# Antibody Fv design against a DUF5615 domain-containing protein from Terriglobia

Target: MKFLLDENLSELHAKTLRSMGHDVVSVVELGLSGADDLDVRDAAIEQARILVTLDADFANILRYPPANTPGVVRLRLHPAVEEAIDTMLRYAIPRLAGINLSGKLAVVDERKIRIRG

Starting Fv, numbered sequentially along each chain: VH: EVQLQESGPSLVKPSQTLSLTCSVTGDSITNRFWSWIRKFPGNKLEYMGYILSEEYKNYHPSLKSRISITRDTSKNQHYLQLSSVTTEDTATYYCANFSHDYWGEGTLVTVSA VL: DIVLTQSPATLSVTPGDSVSLSCRASQSISNSLHWYQQKSHESPRLLIKYANTLESGIPSRFSGSGSGTDFTLSINSVETEDFGMYFCQQVVVFPLTFGGGTKLEIK

Here is the predicted structure of the unmutated complex.
Amino acid sequence: MKFLLDENLSELHAKTLRSMGHDVVSVVELGLSGADDLDVRDAAIEQARILVTLDADFANILRYPPANTPGVVRLRLHPAVEEAIDTMLRYAIPRLAGINLSGKLAVVDERKIRIRG
Amino acid sequence: EVQLQESGPSLVKPSQTLSLTCSVTGDSITNRFWSWIRKFPGNKLEYMGYILSEEYKNYHPSLKSRISITRDTSKNQHYLQLSSVTTEDTATYYCANFSHDYWGEGTLVTVSA
Amino acid sequence: DIVLTQSPATLSVTPGDSVSLSCRASQSISNSLHWYQQKSHESPRLLIKYANTLESGIPSRFSGSGSGTDFTLSINSVETEDFGMYFCQQVVVFPLTFGGGTKLEIK
């Protein structure tokens, strides 16, 4: 899978996804640090990458529709401790493999993975 | 409503293993991350570790050689084991969810000869 | 490990006073700091998330501010029910660490 990691995800998270065999680029690597959510969404579309984010705004499908995107994965964990988010990625990403996320929002929390769109 | 209750011995001898149970009602333990925290005399708090599943858990580095956090999903319980205890492990032990908005009442464990 | 230093260790006040409690981190933690209250014989209670977000059910006289390394918990017009221990906690990296606490006591 091809991923774009939002600014709120770290190099640890990028390394974890790469160790699983995925093609990963970060918002920081694209020089988009501090960019608004629409610019990040547009970058994911342009790069043909699934956006991975902690940001609640991307769960608002009326404002940020997943349509015409390669997909969005929103991780919901509070507190968003780096190692705990890493644990959540190791749990969730294999379970999303084989699902076509194009035009869809996957919301991952402690209880379950939900696919919308 | 989620409720947590610690249980186990209140007195443990040095070199023994401290074993505590956290019983959860109102939700399945498979739906959340769960934590153990302890409070020493003198009001010092220590985050001991968390469990999501048997394969996914993390421990405080200073405790890693002596601590085990496990669960039994059929009983909806998770457990703390701390081996080779000393008097410095005397503390009130709490279970909590990872986001810390649900806490058990705490149980005082005294390590004394 | 990230060390959190709380000051003062003890703060003696009269009900109705306004107070500020300090928490300083050994390195930048952005806004990843929580505040807890613990009264005698009770479990800790989450007050403030992420430096300044008030937890549901917490009175509006409590507020938090700061970012980076310097954080403040403020209580506007202390009530008798507010006396007890206050702890900060960093939630950015494991191991999660707490400050040493501030005891708020009646003068």
């Amino acid at each position: 899978m091809k991923f774009l990691l939002d600014e709120n995800l770290s190099e640890l998270h990028a390394k974890t996804l790469r160790s699983m065999g995925h093609d990963v680029v970060s918002v920081v690597e694209l020089g988009l640090s501090g960019a608004d959510d629409l610019d990040v969404r547009d970058a994911a579309i342009e790069q043909a990458r699934i956006l991975v984010t902690l940001d609640a705004d991307f769960a608002n499908i009326l404002r940020y529709p997943p349509a015409n995107t390669p997909g969005v994965v929103r991780l919901r964990l509070h507190p968003a401790v780096e190692e705990a988010i890493d644990t959540m990625l190791r749990y969730a990403i294999p379970r999303l493999a084989g699902i076509n996320l194009s035009g869809k929002l996957a919301v991952v929390d402690e209880r379950k993975i939900r696919i919308r769109g | 409503e989620v409720q947590l209750q610690e249980s186990g011995p209140s007195l443990v001898k040095p070199s023994q293993t401290l074993s505590l149970t956290c019983s959860v009602t109102g939700d399945s333990i498979t739906n959340r991350f769960w934590s153990w925290i302890r409070k020493f005399p003198g009001n010092k708090l220590e985050y001991m570790g968390y469990i999501l599943s048997e394969e996914y858990k993390n421990y405080h580095p200073s405790l890693k050689s002596r601590i085990s956090i496990t669960r039994d999903t059929s009983k909806n319980q998770h457990y703390l084991q701390l081996s080779s205890v000393t008097t410095e492990d005397t503390a009130t032990y709490y279970c909590a969810n990872f986001s810390h908005d649900y806490w058990g009442e705490g149980t005082l464990v005294t390590v004394s000869a | 490990d990230i060390v959190l230093t709380q000051s003062p260790a003890t703060l003696s006040v009269t009900p109705g006073d306004s107070v500020s409690l300090s928490c300083r981190a050994s390195q930048s933690i952005s806004n990843s700091l929580h505040w807890y209250q613990q009264k005698s014989h009770e479990s800790p209670r989450l007050l403030i998330k992420y430096a300044n977000t008030l937890e549901s059910g917490i009175p509006s006289r409590f507020s938090g501010s700061g970012s980076g390394t310097d954080f403040t918990l403020s209580i506007n017009s202390v009530e008798t029910e507010d006396f007890g221990m206050y702890f900060c906690q960093q939630v950015v990296v494991f191991p999660l660490t707490f400050g040493g606490g501030t005891k708020l006591e009646i003068k």

All structures and binding outcomes here are computed predictions, not measurements.

## Trial 1

The variant with heavy-chain L52V, Y56H and F98I is set against the starting design, and its predicted binding is far inferior. It has no reliable pose. In the starting design, Leu52 grazes target Thr87, Tyr56 lies against Thr87 and Arg90, and Phe98 covers Leu77, Pro79, Val81 and Ala84. All three side chains shrink, which may cost packing, but their effects cannot be separated.

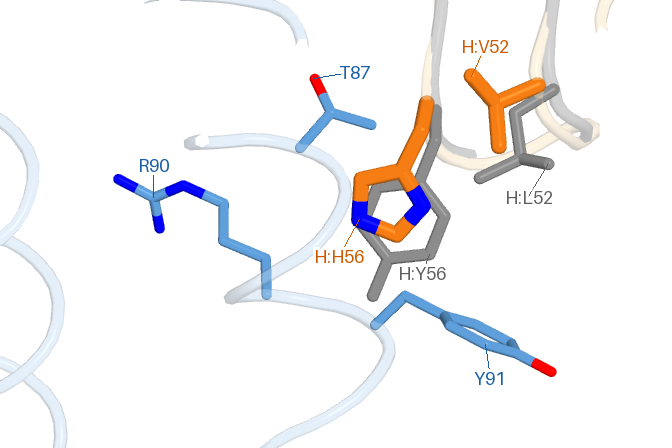
Heavy-chain Y56H and L52V are overlaid on the earlier pose by target Thr87, Arg90 and Tyr91, with old side chains gray, new ones orange and target residues blue. These views use one predicted model apiece and draw its polar contacts as dashes; the text goes by what most predictions agree on, which may be fewer bonds.

## Trial 2

Heavy-chain F33V is predicted to lower affinity sharply. Phe33, in CDR-H1, rests on target Leu77 and makes a backbone hydrogen bond to Glu110, while the variant cannot be placed with confidence. Valine is probably too short to fill the ring's space.

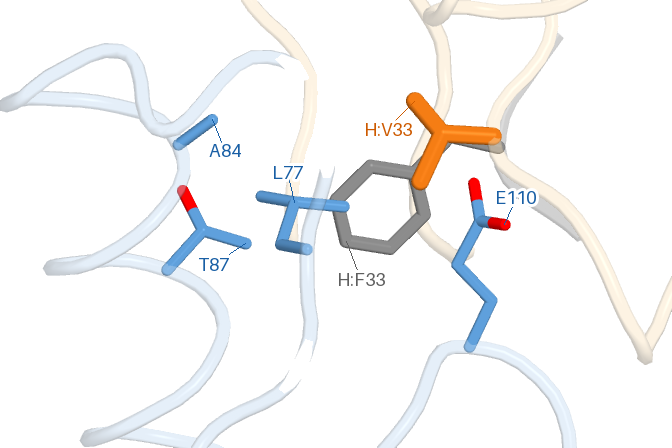
Heavy-chain F33V is overlaid on the earlier pose by target Leu77, Ala84, Thr87 and Glu110.

## Trial 3

The heavy-chain L52Y variant is modelled as a stronger binder than the starting design and is carried forward. Where leucine only brushes target Thr87, this CDR-H2 tyrosine packs against Thr87 and Tyr91 and hydrogen-bonds to the Glu110 backbone. Its longer reach and polar tip plausibly explain the gain. Heavy-chain Arg32 also picks up a salt bridge with target Glu110, and heavy-chain Phe33 reaches target Ala84.

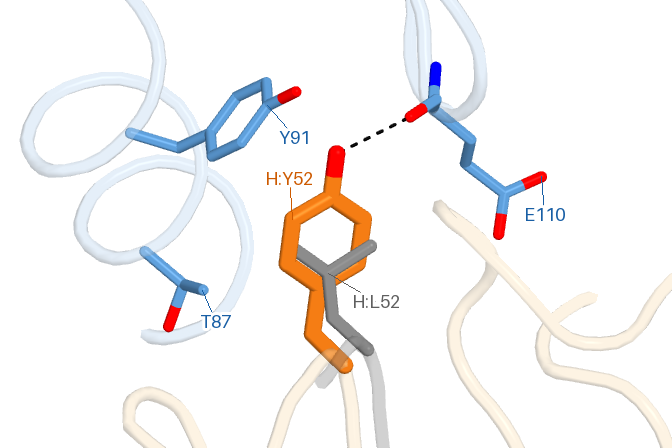
Heavy-chain L52Y is shown with target Thr87, Tyr91 and Glu110.

## Trial 4

Set against the best design so far, heavy-chain F98V shows far inferior predicted binding. No dependable pose remains. The CDR-H3 ring spans target Leu77, Pro79, Val81 and Ala84, and since valine is also nonpolar, this patch seems to need size or a flat face as well as hydrophobicity.

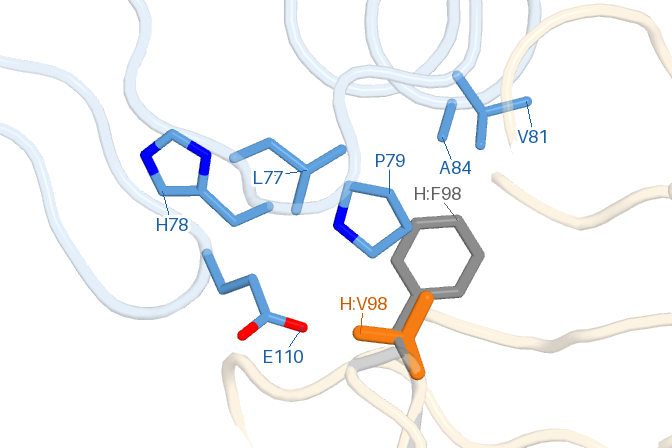
Heavy-chain F98V is overlaid on the earlier pose by target Leu77, Pro79, Val81 and Ala84.

## Trial 5

Heavy-chain R32L with F98L is predicted to be strongly affinity-lowering. The pose becomes uncertain. The pair removes Arg32's salt bridge to target Glu110 and the ring over the nonpolar patch. Trial 4 makes the ring the likelier cause, though neither change is isolated.

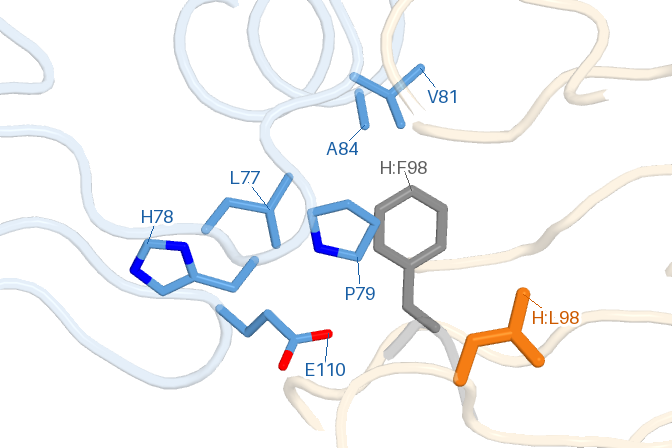
Heavy-chain F98L is overlaid on the earlier pose by target Leu77, Pro79, Val81 and Ala84.

## Trial 6

The heavy-chain T30I variant is expected to bind neither more strongly nor more weakly, and is not kept. Threonine and isoleucine both only skim target Arg111, so this side chain appears to contribute little.

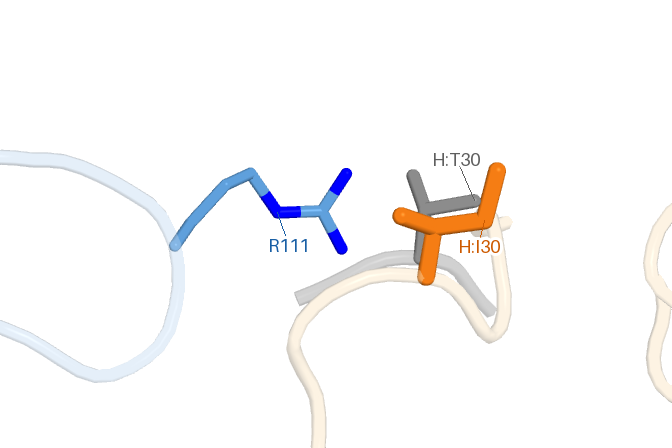
Heavy-chain T30I is shown with target Arg111.

## Trial 7

With heavy-chain N31D and light-chain Y50Q, predicted binding is far inferior to that of the best design so far. The variant has no trustworthy pose. Asn31 packs against target Arg111 and hydrogen-bonds to its backbone, while light-chain Tyr50 hydrogen-bonds to target His78. A new negative charge near target Glu110, the loss of the tyrosine, or both could be responsible.

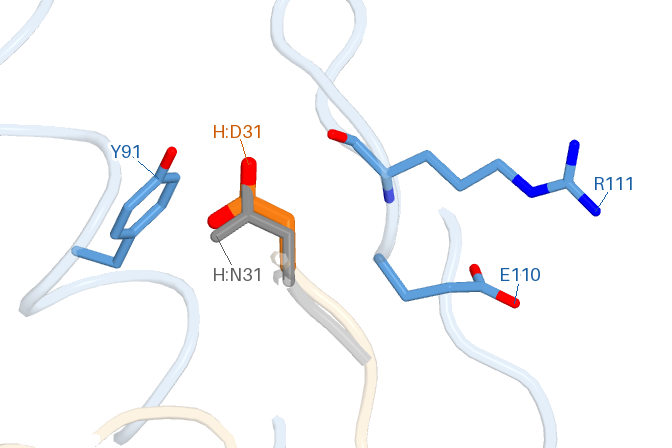
Heavy-chain N31D is shown with target Tyr91, Glu110 and Arg111.

## Trial 8

Heavy-chain Y52I with F98L is predicted to lower affinity greatly. No convincing pose emerges. Isoleucine cannot make Tyr52's hydrogen bond to the target Glu110 backbone, and leucine again replaces the ring over the nonpolar patch. Either loss could account for the result.

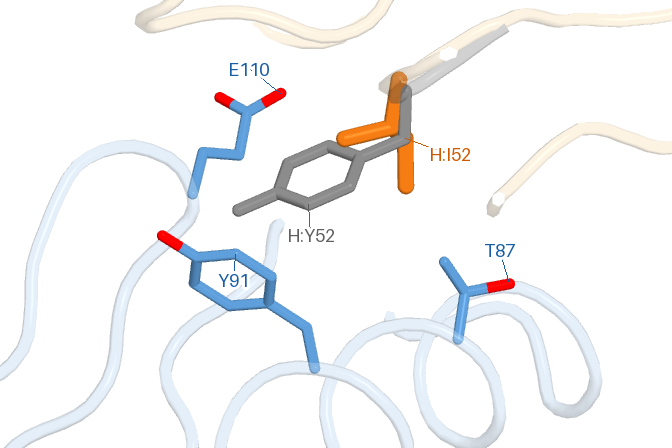
Heavy-chain Y52I is overlaid on the earlier pose by target Thr87, Tyr91 and Glu110.

## Trial 9

The heavy-chain N31S variant is modelled as binding about as well as the best design so far, which stays in place. Serine gives up asparagine's hydrogen bonds to target Arg111 and makes only glancing contact. Meanwhile, heavy-chain Arg32 trades its Glu110 salt bridge for a backbone hydrogen bond there and contacts with target Tyr91. CDR-H1 seems able to rearrange and compensate.

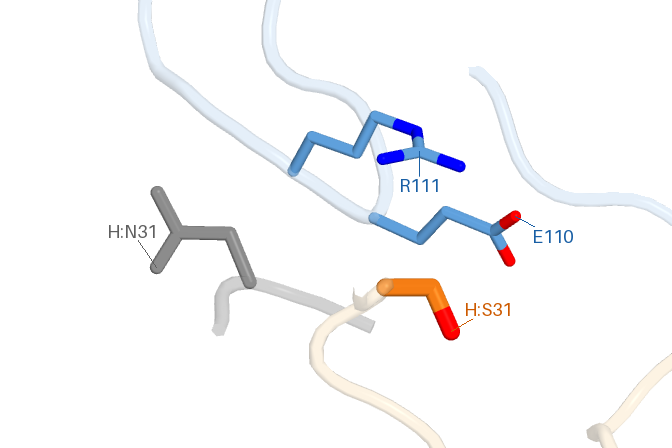
Heavy-chain N31S is shown with target Glu110 and Arg111, with the old binder overlaid on the new pose.

## Trial 10

The variant with heavy-chain S28Y and F33R is far inferior in predicted binding. Its placement is unresolved. Ser28 makes a backbone hydrogen bond to target Arg111, and Phe33 by now nestles among Leu77, Ala84, Thr87, Met88 and Glu110. A charge in that largely nonpolar site is probably costly, although the bulky Tyr28 may contribute.

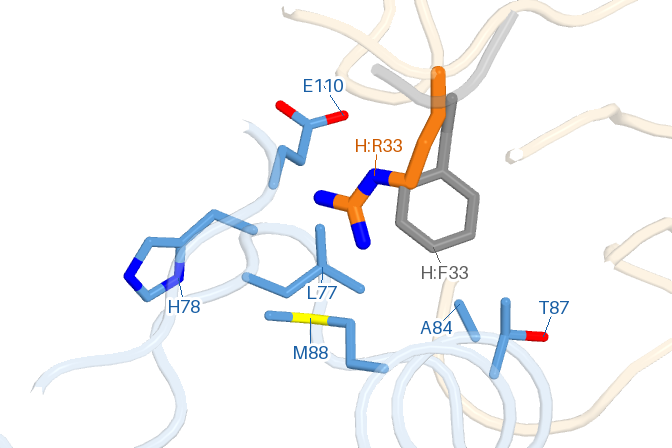
Heavy-chain F33R is overlaid on the earlier pose by target Leu77, Ala84, Thr87, Met88 and Glu110.

## Trial 11

Light-chain L96W is predicted to be strongly affinity-lowering. Leu96, in CDR-L3, sits against target Val81, and the tryptophan variant finds no reliable pose. The larger side chain probably crowds a space that leucine already fills.

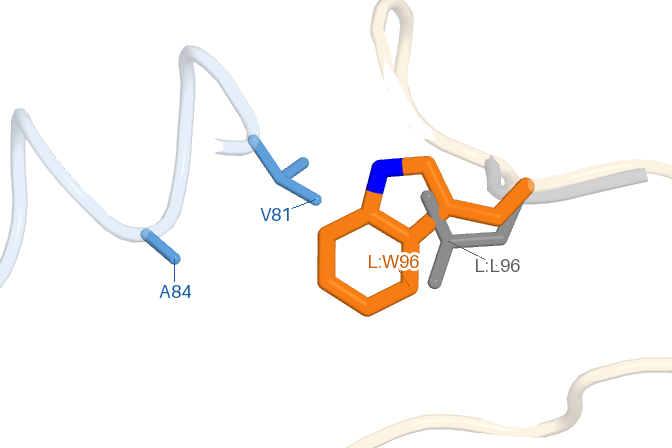
Light-chain L96W is overlaid on the earlier pose by target Val81 and Ala84.

## Trial 12

The light-chain V93R variant is modelled as the stronger binder and becomes the best design so far. Valine merely rests against target Glu82, whereas arginine forms a salt bridge with it. Matching this acidic residue apparently outweighs the loss of heavy-chain Phe33's backbone hydrogen bond to target Glu110.

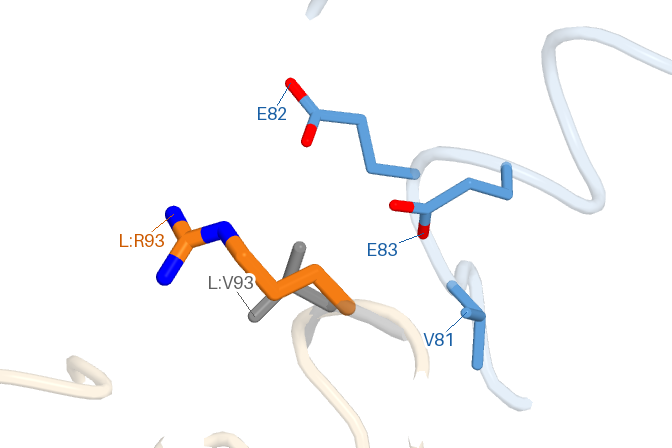
Light-chain V93R is shown with target Val81, Glu82 and Glu83.

## Trial 13

Heavy-chain F33L with light-chain R93H gives predicted binding inferior to that of the best design so far. Leu33 keeps target Leu77 and Glu110 but loses Ala84, Thr87 and Met88. His93 hydrogen-bonds to target Glu82 in place of the salt bridge, and heavy-chain Asp27 and Ser28 lose their hold on target Arg111. Both thinner packing and weaker charge pairing may matter.

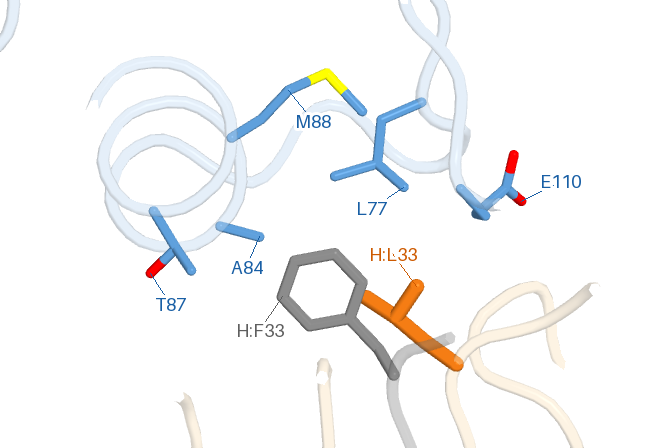
Heavy-chain F33L is shown with target Leu77, Ala84, Thr87, Met88 and Glu110.

## Trial 14

Heavy-chain R32G with S99A is predicted to enhance affinity, and both changes are kept. Glycine gives up the salt bridge to target Glu110 but also removes a positive charge beside target Arg111. Ala99, like serine, only brushes target His78 and Pro79. Relief of repulsion or added loop freedom may help, but the contacts do not clearly explain the gain.

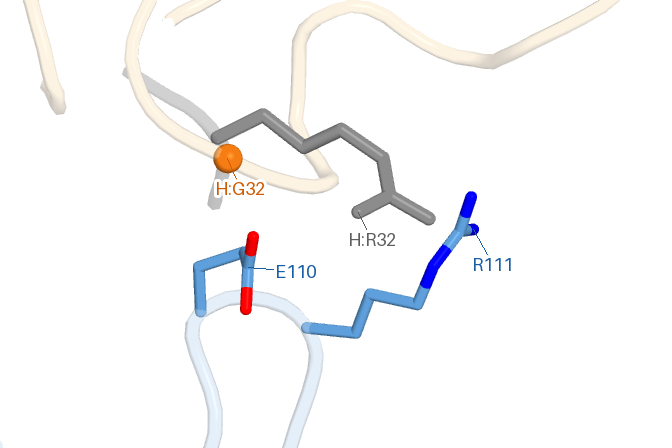
Heavy-chain R32G is shown with target Glu110 and Arg111.

## Trial 15

The variant with heavy-chain N31G and H100L and light-chain F94M is expected to bind more strongly, and all three changes are carried forward. Gly31 replaces packing against target Arg111 with a backbone-to-backbone hydrogen bond, and heavy-chain Ser28 and Thr30 gain backbone hydrogen bonds to the same residue. Position 100 has no stable target contact either way, and Met94 preserves the packing and backbone hydrogen bond at target Glu83. A closer-fitting CDR-H1 is a plausible cause, but no single change can be credited.

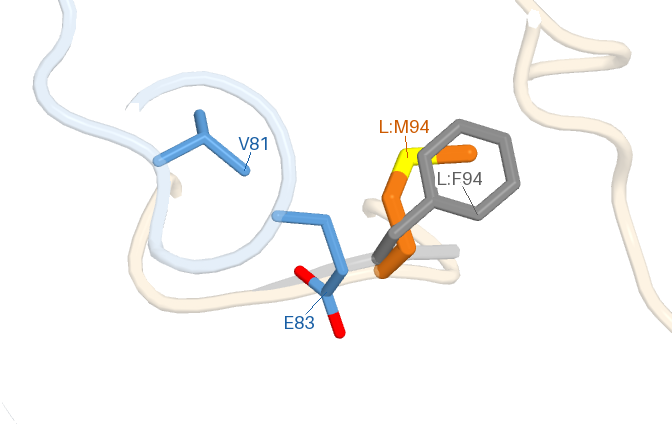
Light-chain F94M is shown with target Val81 and Glu83.

## Trial 16

Set against the best design so far, heavy-chain E55V and Y56F with light-chain M94S show inferior predicted binding. Phe56 still packs against target Thr87, Arg90 and Tyr91 but loses tyrosine's hydrogen bond to the Arg90 backbone. Position 55 stays clear of the target, and Ser94 keeps the Glu83 contacts. The missing hydroxyl is the most visible explanation, though it is not tested alone.

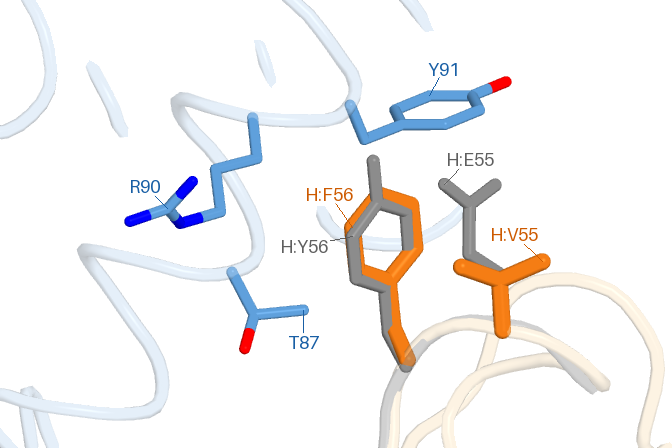
Heavy-chain Y56F and E55V are shown with target Thr87, Arg90 and Tyr91.

## The resulting design and what the target wants

The best design overall comes from trial 15. It carries heavy-chain N31G, R32G, L52Y, S99A and H100L with light-chain V93R and F94M, has a confidently modelled interface, and is predicted to bind far better than the starting design.

Final sequence: VH: EVQLQESGPSLVKPSQTLSLTCSVTGDSITGGFWSWIRKFPGNKLEYMGYIYSEEYKNYHPSLKSRISITRDTSKNQHYLQLSSVTTEDTATYYCANFALDYWGEGTLVTVSA VL: DIVLTQSPATLSVTPGDSVSLSCRASQSISNSLHWYQQKSHESPRLLIKYANTLESGIPSRFSGSGSGTDFTLSINSVETEDFGMYFCQQVVRMPLTFGGGTKLEIK

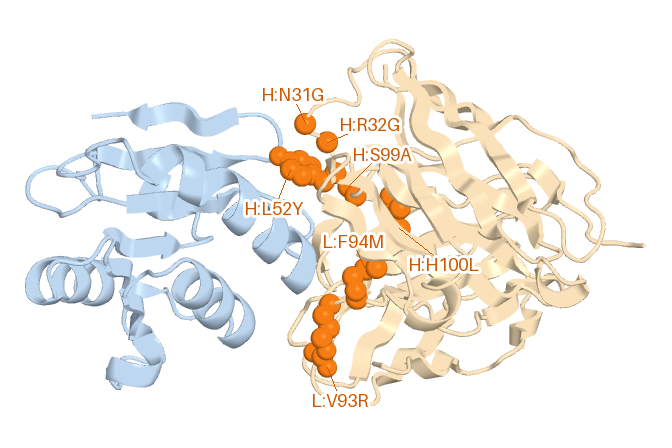
The final complex shows the target in pale blue, the binder in pale orange and side chains that differ from the start as orange spheres.

The predictions favor an aromatic core. Heavy-chain Phe33 and Phe98 cover the mostly nonpolar surface formed by target Leu77, Pro79, Val81, Ala84 and Met88. Heavy-chain Tyr52 and Tyr56 lie along the helix at target Thr87 and Tyr91 and hydrogen-bond to the target backbone.

Around that core, they favor a medium-sized nonpolar residue at light-chain 96 against target Val81, and arginine at light-chain 93 near target Glu82, although that salt bridge is not evident in the final model. Light-chain Tyr50, by target Pro79 and Ala80, is safest retained. Glycines at heavy-chain 31 and 32, each introduced alongside other changes, suit a loop that holds target Arg111 through backbone hydrogen bonds and a salt bridge from heavy-chain Asp27.

The predictions argue against shrinking heavy-chain 33 or 98 and against enlarging light-chain 96 to tryptophan. More tentatively, they disfavor a charge at heavy-chain 33, an acid at heavy-chain 31 and loss of the hydroxyl at heavy-chain 56.